The target is a bacterial NUDIX hydrolase, or possibly one domain of it: MHAQPKLTVDAVVFDGEDRLLLIKRKSAPFKGYYALPGGFVEVGETVEQAACRELMEETGVTAKKPQLVGIYSAPGRDPRGHVVSIAFLMELTKATAKAGDDAAAAEFVTDWRSKQLAFDHNKIVSDAVALRRERRK

Our starting binder is a nanobody, numbered sequentially along its chain: QVQLVESGGGLVQPRGSLRLSCAASGFTVSLALMSWYRQAPGKEREMVSTIGGVEAFINYSDSVKGRFTISRDNAKNTVYLHMNSLKPEDTAVYYCNAFYQFREPWGQGTQVTVSS

The predicted pose of the binder on its target:
């Protein structure tokens, strides 16, 4: 039997006020840390579909136009096991900007630059910011 | 069988230094989230420092920032806590903790006493 890495996605979503959508983890690992919304890819969906689905499930937020930020595959980036994550920068759909009230600890965070995020998510956000700046030019 | 064994505790004078070690067996520390906690008499156990995988996730509690340094030696499968500028309030039992594949083993602890 061959053990295989698992596949997850992570979503980077900014609102119109340069706030970053984050969740607060309720369970180990990284309990109490902010993290990007995300989760495991399901059989039968694309990674883009998974990003949209996980975003809605975890935050109640809808976003579109997933753009690849990168693939984060270092062994040990996730202490739950060997997990590869594919990260997307996504555009907020305005109808769900207030979904943080009904989502499990989701919020648009103003001071996200000063937060130590779970896993390797600070690196993902840094890369997404660089991508975002290129698009704005 | 997963095991964490702390060592390096002892009695030290204020402003002194000490290095704690946490030797792990049964799993690879570079694939885990490794933490030091401490518990002073009459207080709740609190996080001191955490080090994660290859992305160099490192965090410190506010009370130890600038004085303590966590590091990892993957070849020895060991995590260290370098404690400098020690204060009497650092007196506690220091515990090593890991999160690895949904298991969360703890060491038995090592006593650090800073004389007042």
């Amino acid at each position: 039997m061959h053990a295989q890495p698992k596949l997850t996605v992570d979503a980077v979503v900014f609102d119109g006020e340069d706030r970053l959508l984050l969740i607060k983890r309720k369970s180990a690992p990284f309990k109490g840390y902010y993290a990007l919304p995300g989760g495991f890819v399901e059989v039968g969906e694309t990674v883009e579909q998974a990003a949209c689905r996980e975003l809605m499930e975890e935050t109640g937020v809808t976003a579109k136009k997933p753009q690849l930020v990168g693939i984060y595959s270092a062994p040990g980036r996730d202490p739950r096991g060997h997990v590869v994550s594919i990260a997307f920068l996504m555009e907020l759909t305005k109808a769900t900007a207030k979904a943080g009230d009904d989502a499990a600890a989701a919020e648009f965070v103003t001071d996200w630059r000063s937060k130590q995020l779970a896993f390797d998510h600070n690196k993902i956000v840094s890369d997404a910011v660089a991508l975002r700046r290129e698009r704005r030019k | 069988q997963v095991q964490l064994v702390e060592s390096g505790g002892g009695l030290v004078q204020p402003r002194g230094s000490l290095r704690l070690s946490c030797a792990a067996s049964g799993f690879t520390v570079s694939l885990a989230l490794m933490s030091w906690y401490r518990q002073a008499p009459g207080k709740e156990r609190e996080m001191v420092s955490t080090i994660g995988g290859v992305e160099a996730f490192i965090n410190y509690s506010d009370s130890v920032k600038g004085r303590f340094t966590i590091s990892r030696d993957n070849a020895k499968n060991t995590v260290y806590l370098h404690m400098n500028s020690l204060k009497p309030e650092d007196t506690a039992v220091y515990y090593c903790n890991a999160f690895y594949q949904f298991r969360e083993p703890w060491g038995q602890g090592t006593q650090v006493t800073v004389s007042s």

Every structure here is computed rather than measured, so take each effect on binding as a prediction.

We begin with L31A and L33F in the binder's CDR1, which bring a large predicted loss in affinity relative to the starting design. Originally, Leu31 rests on the target's Pro75, and Leu33 on its Phe30 and Pro79. The variant cannot be placed reliably, and we cannot separate the effects of shrinking one leucine and enlarging the other.

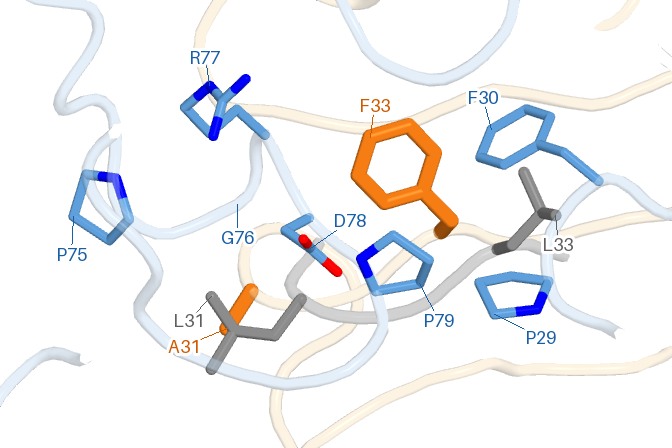
L31A and L33F near the target's Phe30, Pro75 and Pro79, with old side chains gray, new ones orange and target residues blue. Only one of the repeated predictions is pictured each time, with dashes for its possible hydrogen bonds; the text counts only contacts that most of the models share.

With the starting design still our baseline, L33A plus F99Y sharply lowers predicted affinity. Phe99, in CDR3, lies against the target's Ala28, Pro29, Pro79 and Arg80. Tyrosine keeps that ring, while alanine gives up most of Leu33's nonpolar surface. That makes Ala33 a suspect, but no trustworthy pose emerges to check.

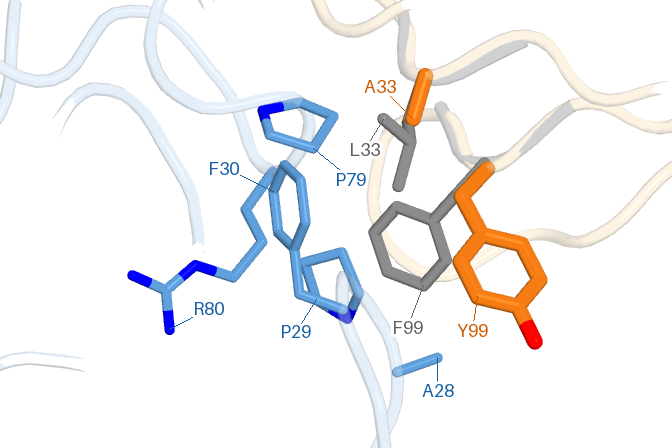
L33A and F99Y, overlaid on the earlier pose, near the target's Pro29, Phe30 and Pro79.

Upon V54A and F57S in CDR2, the complex is expected to form far less readily. Val54 only grazes the target's Ala74 and Gly76, whereas Phe57 nestles against its Phe30, Tyr33, Gln116 and Leu117. Serine could hardly cover that patch, though either substitution may contribute, and the variant's position is uncertain.

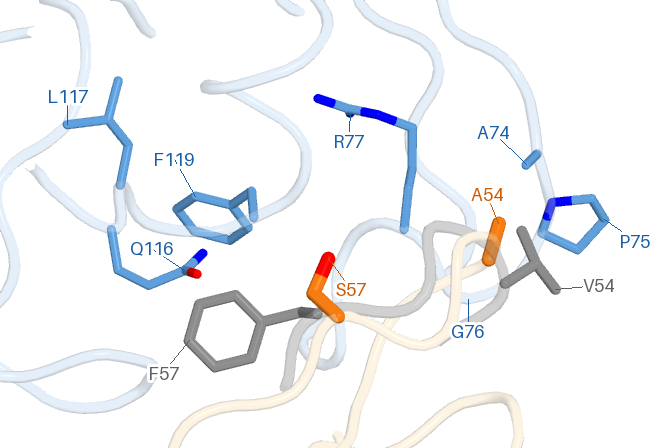
V54A and F57S, overlaid on the earlier pose, near the target's Ala74, Gly76, Gln116 and Leu117.

Against the best design so far, the F57T variant loses heavily on predicted affinity. This single substitution leaves no convincing pose. I infer that the largely hydrophobic patch beside the target's Phe30 needs more than a small, polar side chain.

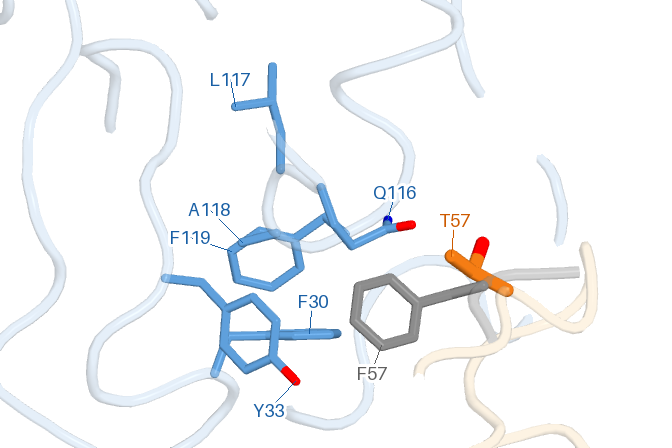
F57T, overlaid on the earlier pose, near the target's Phe30, Tyr33 and Leu117.

The variant with E55K and Y100V is predicted to bind much worse. Glu55, in CDR2, has no lasting contact, and Tyr100, in CDR3, just brushes the target's Pro79. Reversing a charge and removing a ring leaves the binder without a dependable placement, which those sparse contacts don't explain.

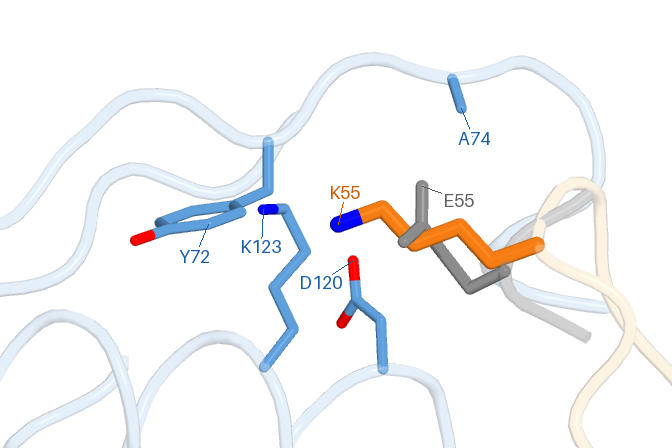
E55K, overlaid on the earlier pose, near the target's Asp120 and Lys123.

After L33Y, the binder shows a steep predicted drop in affinity. Leucine fits against the target's Phe30 and Pro79, and with tyrosine the pose becomes uncertain. The larger, stiffer ring may be harder to accommodate there.

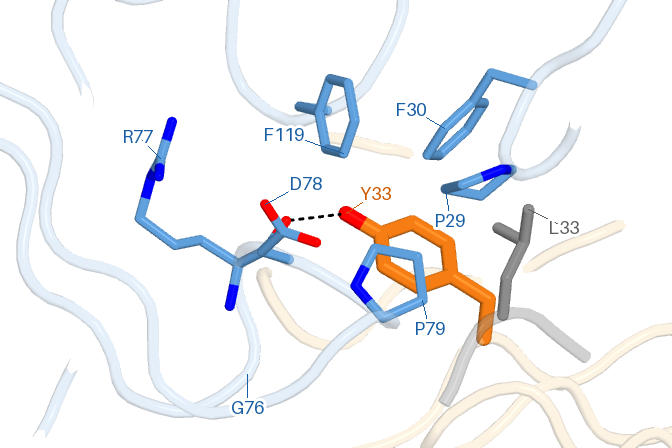
L33Y near the target's Phe30 and Pro79.

Taking the best design so far as the baseline, I58A greatly lowers predicted affinity. Ile58 makes only glancing contact with the target's Gln116, yet the variant finds no clear pose. Perhaps isoleucine supports CDR2 between Phe57 and Asn59, which hydrogen-bonds to the target's Tyr33.

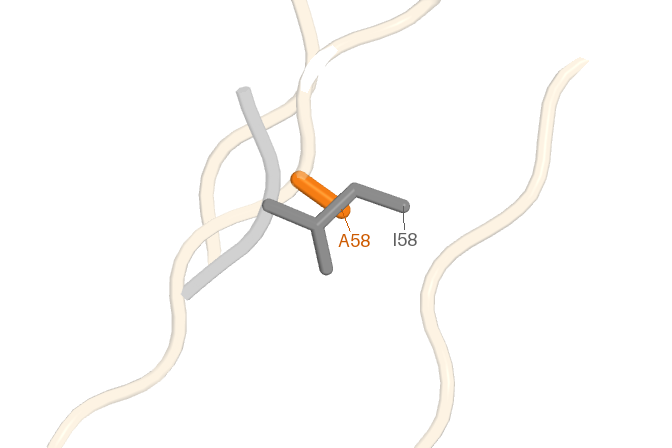
I58A, with no target residue close enough to be drawn.

With F57Y and F102A, the modelled complex forms much less readily. One substitution adds a hydroxyl to the ring beside the target's Phe30 and Tyr33, and the other removes a CDR3 ring from its Arg80. Either could be costly, and the unreliable pose cannot tell us which.

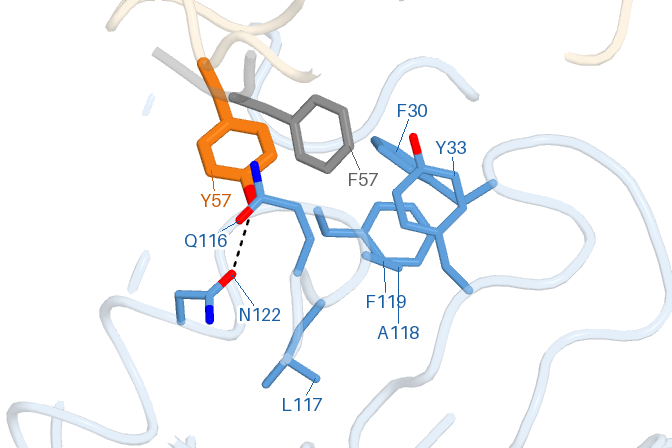
F57Y near the target's Phe30, Tyr33, Gln116 and Leu117.

The F99L variant loses to the best design so far on predicted affinity, by a wide margin. Leucine is still hydrophobic, but the binder no longer settles convincingly. The target's Pro29, Pro79 and Arg80 may prefer a flat aromatic face, a common partner for proline and arginine.

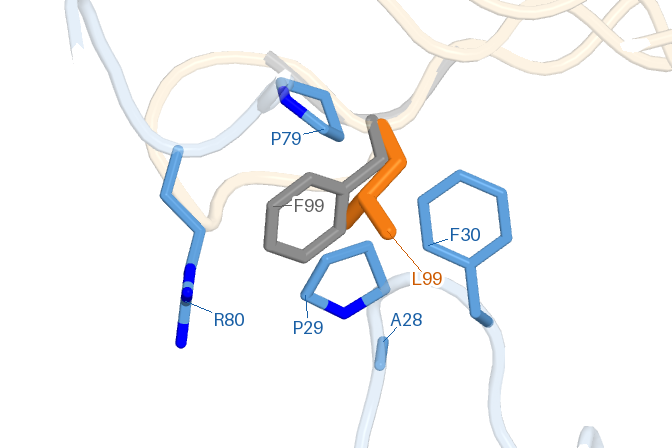
F99L, overlaid on the earlier pose, near the target's Pro29, Pro79 and Arg80.

The variant with L33F alone probably binds far worse, going by the prediction. Leucine's contacts with the target's Phe30 and Pro79 give way to an uncertain pose. So this substitution suffices for a loss like that in our first step, and the cost of L31A stays unknown.

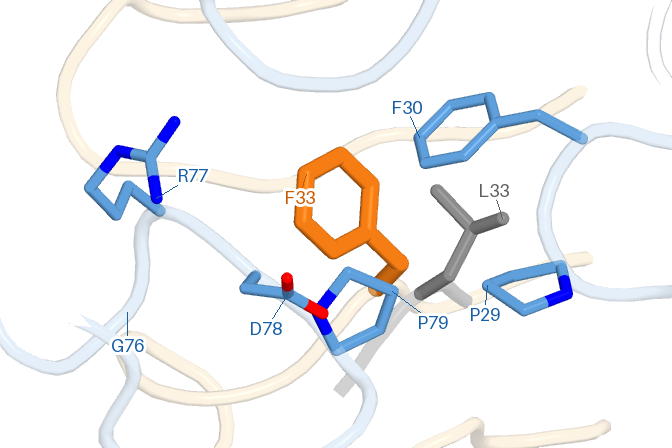
L33F near the target's Phe30 and Pro79.

After F99M, we see a large fall in computed affinity. Methionine is flexible and nonpolar, but like leucine it yields no reliable pose. That strengthens the case for a ring against the target's prolines.

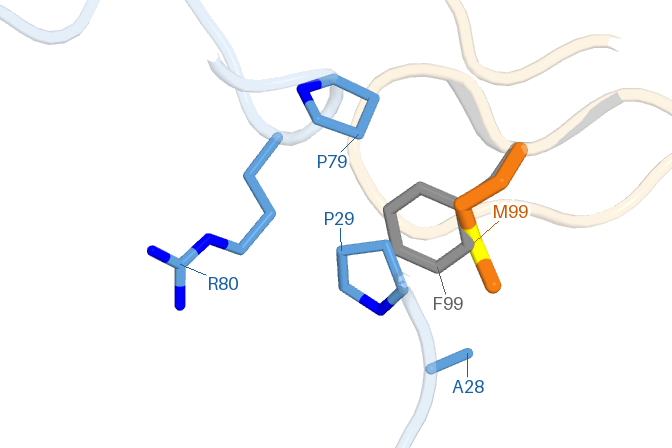
F99M, overlaid on the earlier pose, near the target's Pro29, Pro79 and Arg80.

Measured against the same baseline, V54D lowers predicted affinity drastically. Valine merely skims the target's Ala74 and Gly76, and the aspartate variant cannot be positioned with confidence. A carboxylate might pay to shed water there without finding a charged partner.

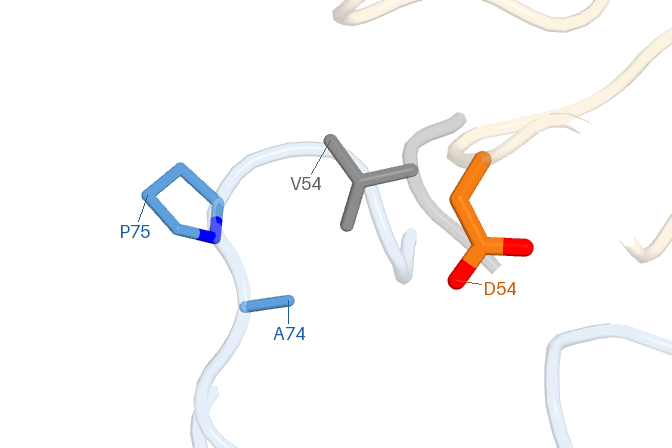
V54D, overlaid on the earlier pose, near the target's Ala74 and Pro75.

Upon G52L and F99Y, the complex is predicted to form more readily. Gly52, in CDR2, has no steady contact, but leucine reaches the target's Phe30, Arg77 and Pro79. Tyr99 keeps phenylalanine's partners, while Asn59 stops packing against the target's Tyr33. Filling empty space at position 52 is a plausible explanation, though neither substitution is tested alone. We carry both forward in the best design so far.

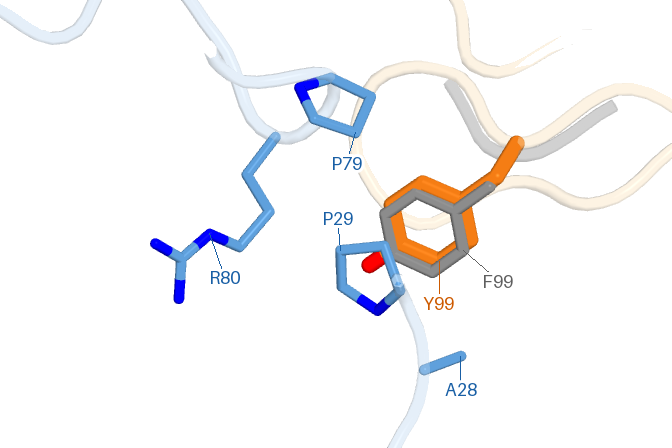
F99Y near the target's Ala28, Pro29, Pro79 and Arg80.

Against this new baseline, the variant with Y99Q and Y100R loses badly on predicted affinity. Gln99 holds only the target's Pro29, letting go of Ala28, Pro79 and Arg80, while Arg100 grazes Pro79 as tyrosine did.

The binder seems to shift. Its Leu52 gains the target's Phe119, and its Val54 meets Pro75 through packing and a backbone hydrogen bond, but its Phe57 leaves Phe30, Tyr33 and Gln116. Losing the ring at 99 fits our earlier steps, although Arg100 may share the blame.

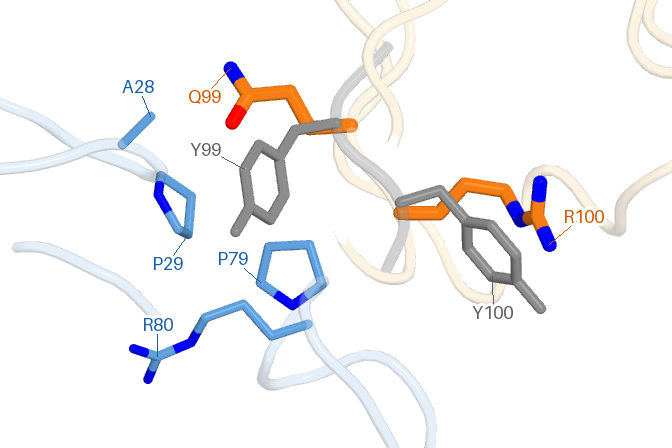
Y99Q and Y100R near the target's Ala28, Pro29, Pro79 and Arg80.

The variant with L52I and G53L is expected to bind considerably worse than the best design so far. Leu52 sits against the target's Phe30, Arg77 and Pro79, and Gly53 lightly touches its Gly76. Branching nearer the backbone at 52, or adding bulk at 53, could crowd the loop, but there is no credible pose to consult.

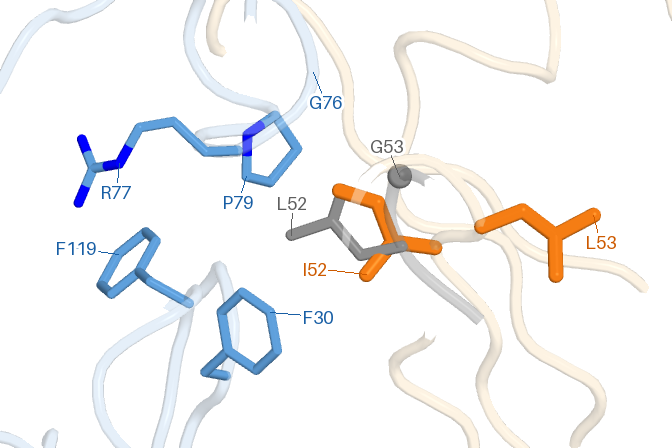
L52I and G53L near the target's Phe30, Gly76, Arg77 and Pro79.

After L33Y and F102Y, the binder shows a predicted loss in affinity. This time its Tyr33 does pack against the target's Phe30 and Pro79. Tyr102 stays on Arg80, and the binder's Ile58 gains a backbone hydrogen bond to Gln116. A ring at 33 can evidently fit in this background, and the contacts don't account for the loss.

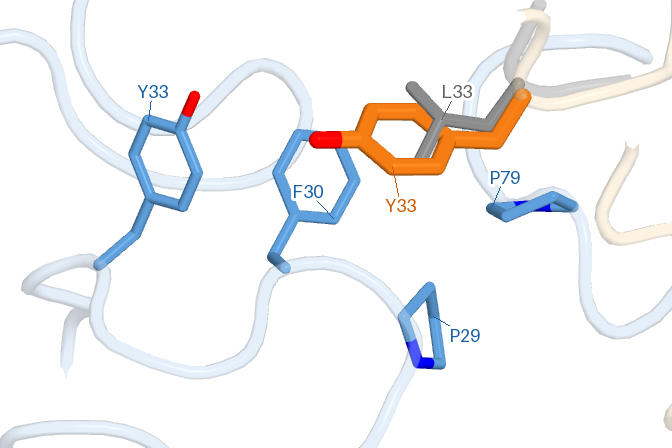
The binder's L33Y near the target's Pro29, Phe30, Tyr33 and Pro79.

With the best design so far as the baseline, A56I raises predicted affinity. Ala56, in CDR2, only just reaches the target's Phe119 and Asp120, while isoleucine packs against Arg77 and Asp120. Its extra bulk probably fills space along the nonpolar parts of those charged side chains. We keep this substitution.

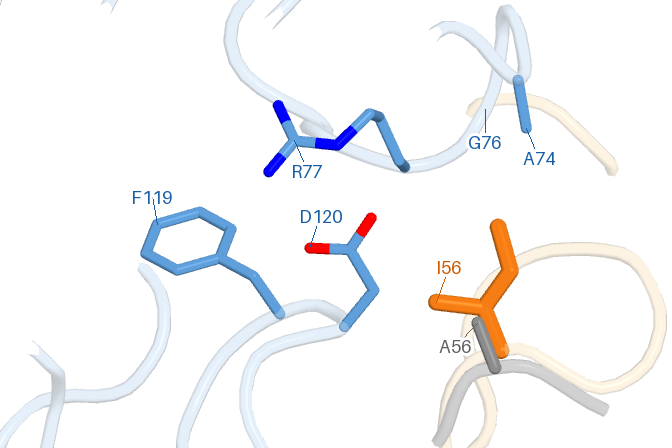
A56I near the target's Arg77, Phe119 and Asp120.

The best design overall therefore carries G52L, A56I and F99Y. It is predicted to bind far better than the start, with moderate confidence in its interface: QVQLVESGGGLVQPRGSLRLSCAASGFTVSLALMSWYRQAPGKEREMVSTILGVEIFINYSDSVKGRFTISRDNAKNTVYLHMNSLKPEDTAVYYCNAYYQFREPWGQGTQVTVSS

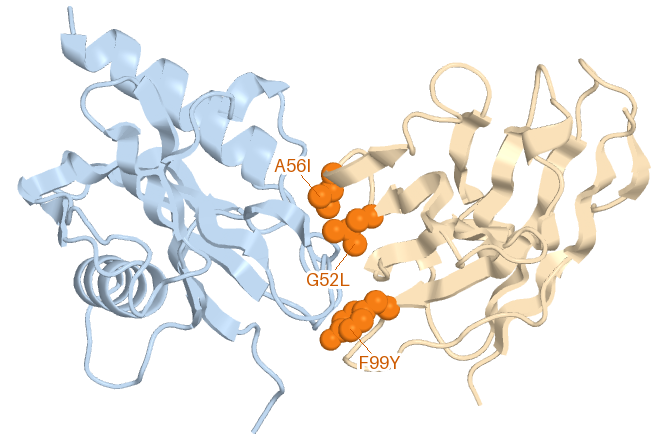
The final complex, with the target pale blue, the binder pale orange and the side chains that differ from the start as orange spheres.

So what does this target want? The predictions favor nonpolar and aromatic packing across a surface made mostly of loops. They favor leucine at binder positions 33 and 52, both against the target's Phe30 and Pro79, and isoleucine at 56, against Arg77 and Asp120. They favor phenylalanine at 57, beside Phe30, Tyr33 and Gln116, and an aromatic ring at 99, across Ala28, Pro29, Pro79 and Arg80.

Around that core, the binder retains Leu31 on Pro75 and Phe102 on Arg80. Its Asn59 hydrogen-bonds to the target's Tyr33, and its Gln101 to Pro79, backbone to backbone, though none of these positions is varied alone.

The predictions argue against rings at 33, small polar residues at 57, nonaromatic residues at 99, aspartate at 54 and alanine at 58. Those last two remind us that a residue can matter while hardly meeting the target.